The target was a protein of peptidase family M41 from Rosenbergiella, possibly a single domain of it, and the binder was a 79-residue helical minibinder.

Target sequence: MENKEQQRFPKWERYLSIHEAGHALLAYLWGASFIEIGIADENRTIVFSGGNEHNDCKAACLHSLWHGDELTPDPKAMLSILIAGAAAESVYTGQSIDHLMTKTAKSDSKEISKALEKIQKKACGMPDHSEWMYLRSLSLCKSIVSIYWKDIEALADLVEQKRVTPHPEIINFFESRESLKEARIYQLIDTIDRGEAA

Starting binder sequence: SDPLVAALVHALVVSFLLRVGGLEFFREVRAMSREEAKERLKEALEEHGSSLGPSILEAMLRYIEEHPDQIIDAFDDFR

The site lay mainly on two helical stretches of the target, H129 to Y148 and I185 to R194, which mixed hydrophobic and polar side chains. The starting binder laid helix 1 along this surface, while helix 5 reached target L135, L138 and K142. All structures and outcomes described here were computed rather than measured, and real binding may differ. Each mutant was compared with the parent sequence, meaning the best design up to that point.

## Mutant 1: D2→N

With D2→N, predicted binding came out about equal to that of the parent sequence. Neither side chain made a lasting contact with the target from this loop position, which probably explained why removing the charge mattered little. D2 was retained.

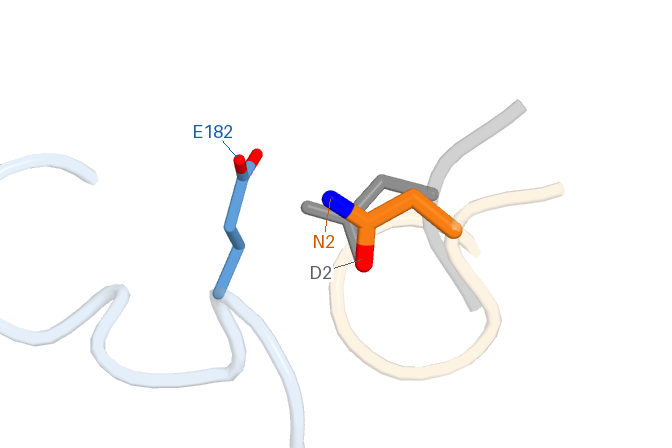
D2→N near target E182, with the old side chain in gray, the new one in orange and the target's residues in blue. Dashes in these pictures mark polar contacts in a single prediction; the description keeps to bonds found in a majority of the models.

## Mutant 2: L4→Y + A11→G + R19→N

L4→Y + A11→G + R19→N rendered the binder far less potent in prediction and was discarded. In helix 1, L4 had nestled among target L29, I144 and A183 to I185, A11 had faced R136, S139 and L140, and R19 had rested on W132. The mutant could not be placed reliably. Crowding by tyrosine or loosening of the helix by glycine may have contributed.

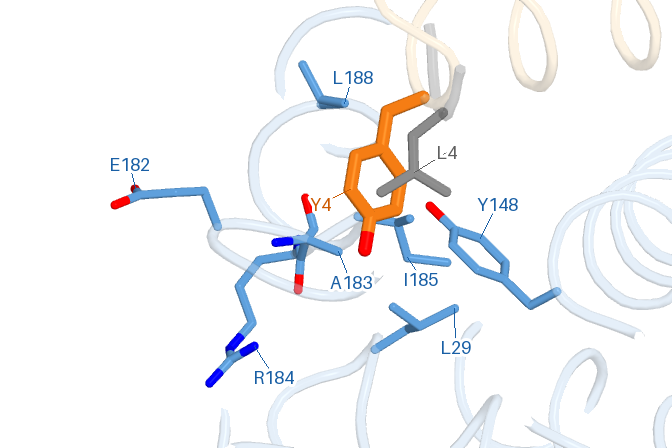
L4→Y, superimposed on the parent's pose, among target L29, Y148, A183, R184 and I185.

## Mutant 3: L8→I + L12→D + S15→E

L8→I + L12→D + S15→E on the binder sent predicted binding sharply up, and this mutant became the parent sequence. In helix 1, L12 had touched target W132 and I192, and S15 had touched W132, L135 and R136. Both new carboxylates formed salt bridges with target R136, although D12 also came near the negative D193. As the pose shifted, I8 exchanged target L140 for I185 while keeping L188, I189 and I192. Pairing the arginine with two acids plausibly drove the gain, but no replacement was tested alone.

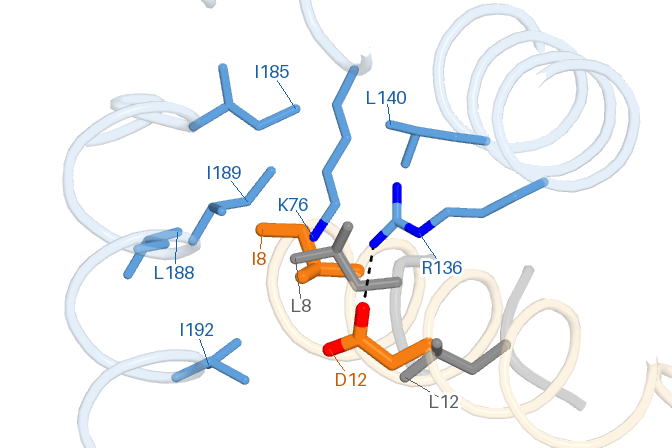
L8→I and L12→D with target R136, L140, I185, L188, I189 and I192.

## Mutant 4: R19→K

For R19→K, modelled binding deteriorated relative to the parent sequence, so arginine stayed. Both side chains lay against target W132 from helix 1, leaving the loss unexplained by the contacts. Arginine's flat guanidinium group may have suited the indole ring better than lysine's amine.

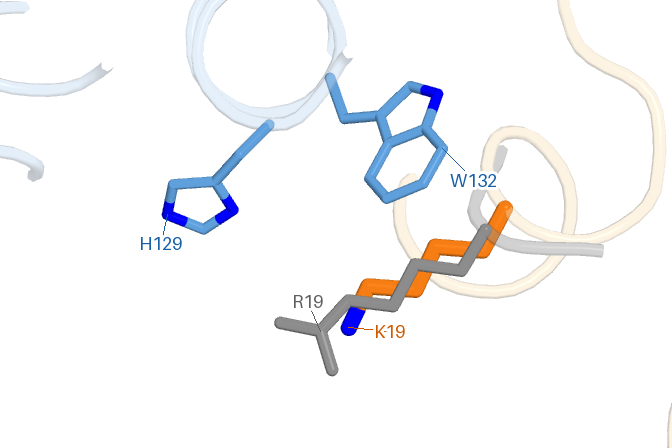
R19→K beside target H129 and W132.

## Mutant 5: I8→Y + D12→W + R19→E

The prediction for I8→Y + D12→W + R19→E was a large loss of binding, and the mutant was dropped. No dependable model of the complex emerged. Tyrosine may have been too bulky for the aliphatic target patch around I185 and L188, while tryptophan could not reproduce the salt bridge to R136. Glutamate also reversed the charge that helix 1 had presented to target W132.

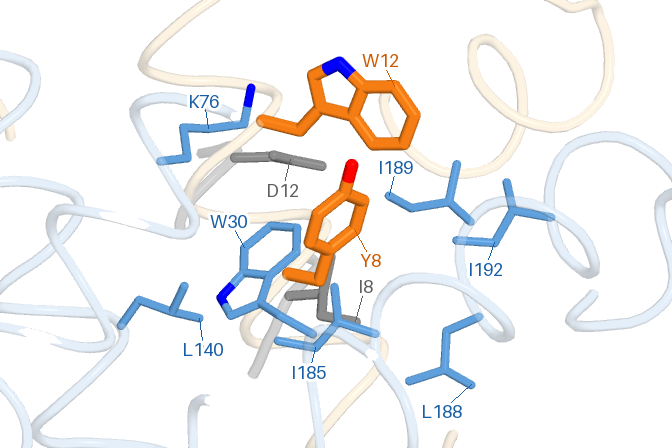
I8→Y and D12→W with target W30, L140, I185, L188, I189 and I192.

## Mutant 6: A11→T + E15→P + F78→Y

The sequence containing A11→T + E15→P + F78→Y was predicted to bind far more loosely and was rejected. Its position on the target was uncertain. Proline removed an acid paired with target R136 and probably distorted helix 1. Threonine added a polar branch where A11 had met target L140, and tyrosine added a hydroxyl where F78, in helix 5, had met L135 and L138.

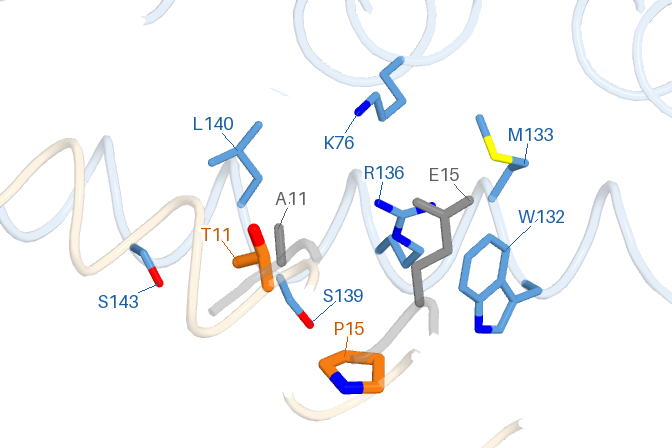
A11→T and E15→P with target W132, M133, R136, S139 and L140.

## Mutant 7: A11→E + L18→I + D77→Q

With A11→E + L18→I + D77→Q, computed binding came out far weaker, and the parent sequence stood. Without a trustworthy pose, only the former contacts offered clues. Glutamate introduced bulk and charge beside target L140, isoleucine reshaped the helix 1 contact with W132 and L135, and glutamine removed the helix 5 charge that had paired with K142.

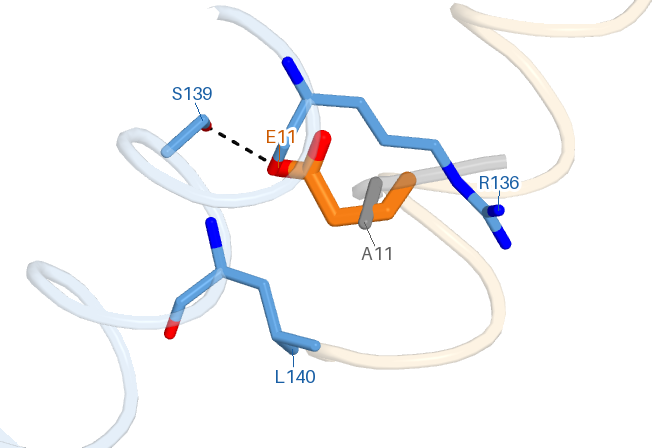
A11→E beside target R136, S139 and L140.

## Mutant 8: I8→E + H10→N + L52→Q

I8→E + H10→N + L52→Q greatly lowered the binder's expected potency and was not kept. The model found no convincing placement. Binder H10 had only grazed target S139 and S143, and loop residue L52 had made no consistent contact. The likeliest cause was therefore the charge at position 8, which had faced hydrophobic target residues I185, L188, I189 and I192.

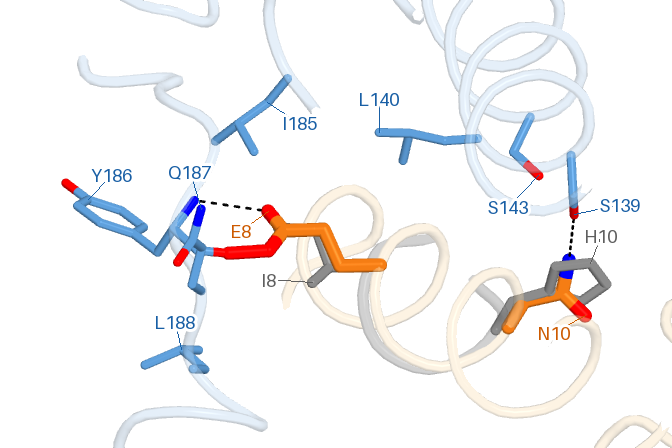
I8→E and H10→N with target S139, L140, S143, I185 and L188.

## Mutant 9: A74→F

A74→F on the binder moved predicted binding up and was carried forward. The alanine in helix 5 had scarcely reached target K142, whereas phenylalanine lay against S139, probably filling unused space. Binder H10 also gained a hydrogen bond to S139, although L4 and L23 lost their respective contacts with target I185 and L135.

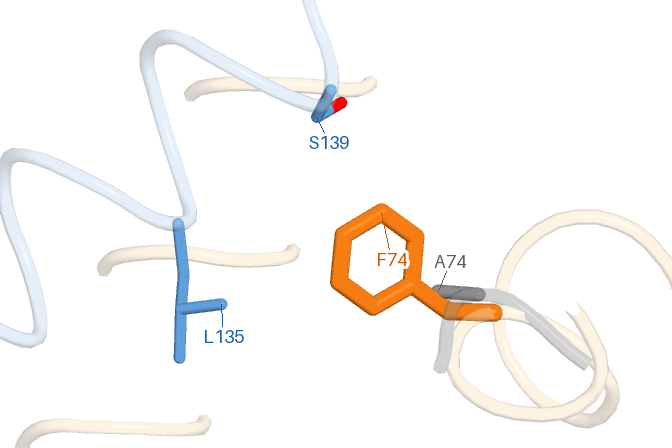
A74→F beside target L135 and S139.

## Mutant 10: H10→Q + S55→A + F78→L

For H10→Q + S55→A + F78→L, modelled binding improved, and all three replacements entered the parent sequence. Where H10 had hydrogen-bonded to target S139, the flexible amide of Q10 reached both S139 and S143. Position 78 moved from target L138 to L135, and binder F74 took up the contact with L138. In helix 4, A55 only skimmed target I192 to G195, as serine had. The extra hydrogen bond and the repacking may both have helped, but their shares could not be separated.

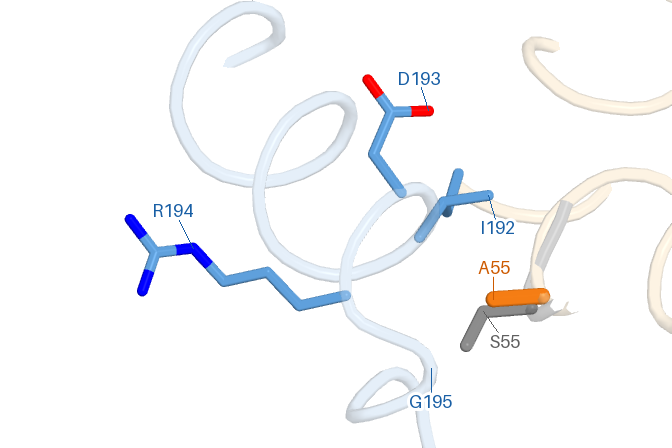
S55→A beside target I192, D193, R194 and G195.

## Mutant 11: A11→L

The prediction for A11→L was a loss of binding, so alanine remained. Leucine still contacted target R136 and L140, but neighbouring binder residue Q10 lost both hydrogen bonds and I8 lost target I185. The larger side chain probably kept helix 1 from seating closely, a cost that new contacts with target W132 did not offset.

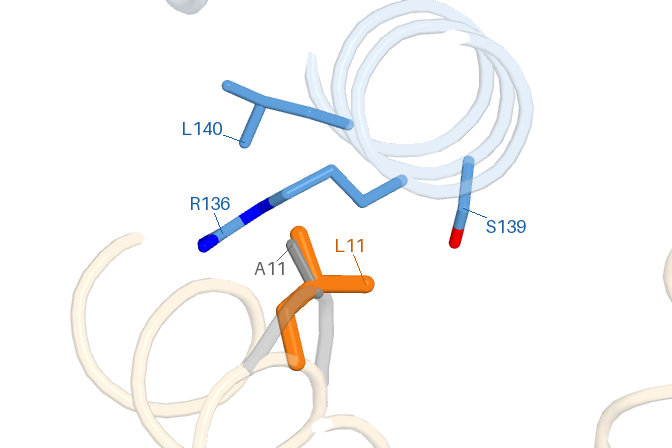
A11→L beside target R136, S139 and L140.

## Mutant 12: S1→A + R19→K + F74→Y

The sequence containing S1→A + R19→K + F74→Y was modelled as binding far more loosely and was set aside. F74 had contacted target L138, S139 and K142; tyrosine retained only the S139 packing, while hydrogen-bonding to that serine and the L135 backbone. K19 lost arginine's hydrogen bond to target H129 and most of its contact with W132, and position 1 remained peripheral. Lysine had already been unfavorable alone, so the tyrosine's contribution was uncertain.

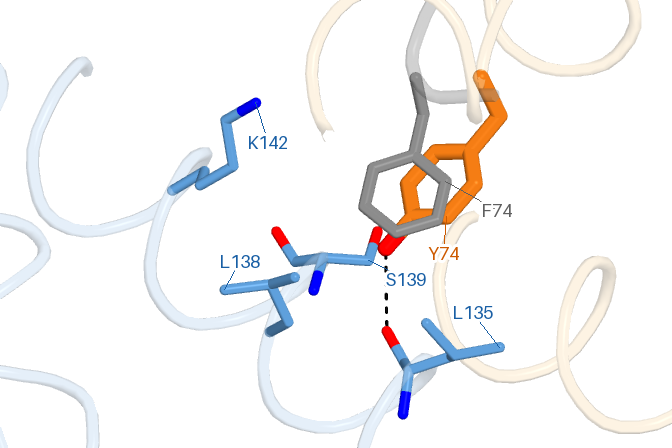
F74→Y among target L135, L138, S139 and K142.

## Mutant 13: D12→A + V14→I + L18→N

With D12→A + V14→I + L18→N, predicted binding came out far weaker, and the mutant was discarded. In helix 1, A12 touched target I192 instead of pairing with R136, position 14 moved from S139 to L135, and N18 set a polar amide against W132 and L135, where leucine had lain. The pose shifted, and binder V5 and I8 lost target I192. Both the missing salt bridge and poorer hydrophobic contact were plausible causes.

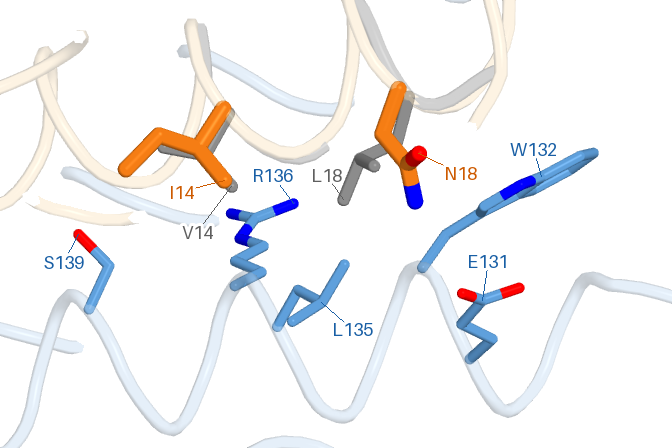
L18→N and V14→I with target E131, W132, L135, R136 and S139.

## Mutant 14: I8→E + A11→P + A55→F

I8→E + A11→P + A55→F rendered the binder far less potent in the model and was rejected. No reliable complex was obtained. Glutamate again put charge where I8 had met target I185, L188 and I192, and proline probably disrupted helix 1 opposite R136 and L140. The effect of a large ring at the marginal position 55 could not be distinguished.

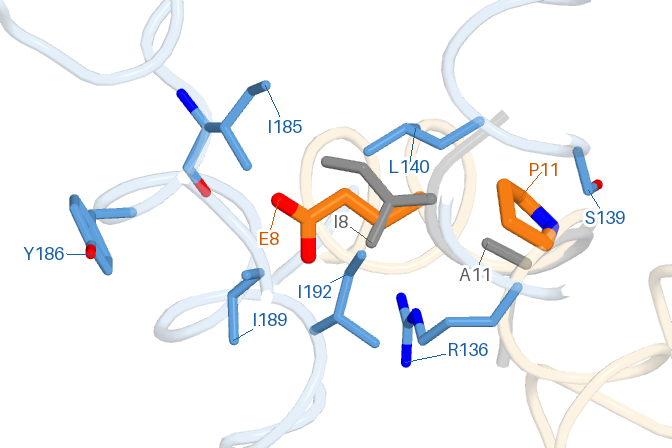
I8→E and A11→P, superimposed on the parent's pose, with target R136, S139, L140, I185 and I192.

## Mutant 15: E15→K

E15→K on the binder sent computed binding sharply down, and glutamate was retained. Lysine lay against target M133 and R136, but the salt bridge was gone, and binder V5 and V9 lost contact with target I192. This single replacement suggested that helix 1 needed a complementary charge beside R136, beyond mere contact.

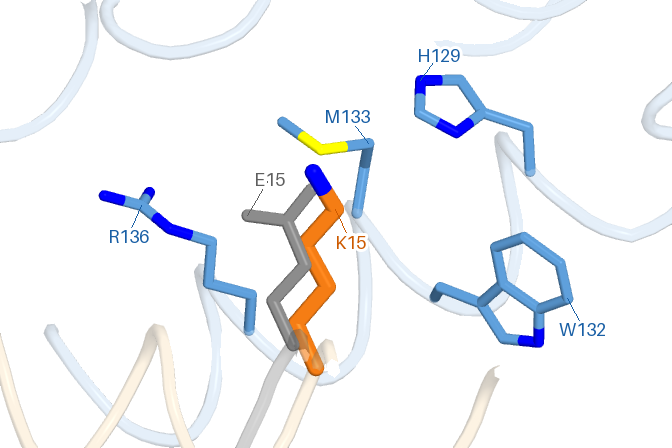
E15→K with target H129, W132, M133 and R136.

## Mutant 16: I56→L

For I56→L, predicted binding remained essentially unchanged, and the parent sequence was kept. Both isomers only brushed target I192 and D193 from helix 4, so their different branching probably mattered little.

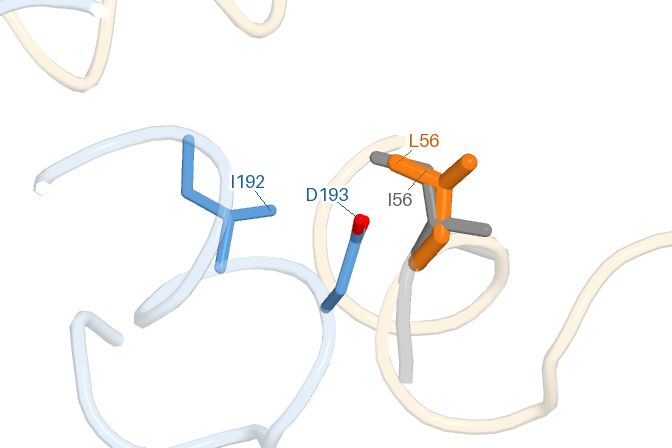
I56→L beside target I192 and D193.

## The resulting design and the target's preferences

The best design was mutant 10, which carried L8→I + H10→Q + L12→D + S15→E + S55→A + A74→F + F78→L. It was predicted to bind far better than the starting binder, with a confidently modelled interface.

Final binder sequence: SDPLVAAIVQADVVEFLLRVGGLEFFREVRAMSREEAKERLKEALEEHGSSLGPAILEAMLRYIEEHPDQIIDFFDDLR

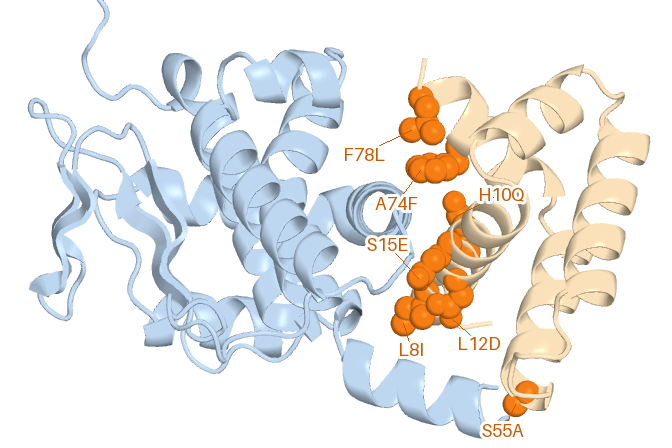
The whole final complex, with the target in pale blue, the binder in pale orange and the side chains that differ from the start as orange spheres.

The predictions favored an interface carried by helix 1, with acids at binder positions 12 and 15 paired with target R136, the evidence being most direct for E15. Around them, aliphatic L4, V5, I8 and V9 covered the target patch of I144, I185, L188 and I192, a small A11 fitted against L140, and Q10 hydrogen-bonded to S139 and S143. Farther along, hydrophobic L18 and the arginine at position 19 met target W132. From helix 5, aromatic F74 and aliphatic L78 covered target L135, L138 and S139.

The predictions disfavored lysine at binder position 15 or 19 and a bulky leucine at 11. Less directly, the combined mutants argued against proline or glycine in helix 1, a charged or aromatic residue at 8, loss of the acid at 12 and a polar residue at 18.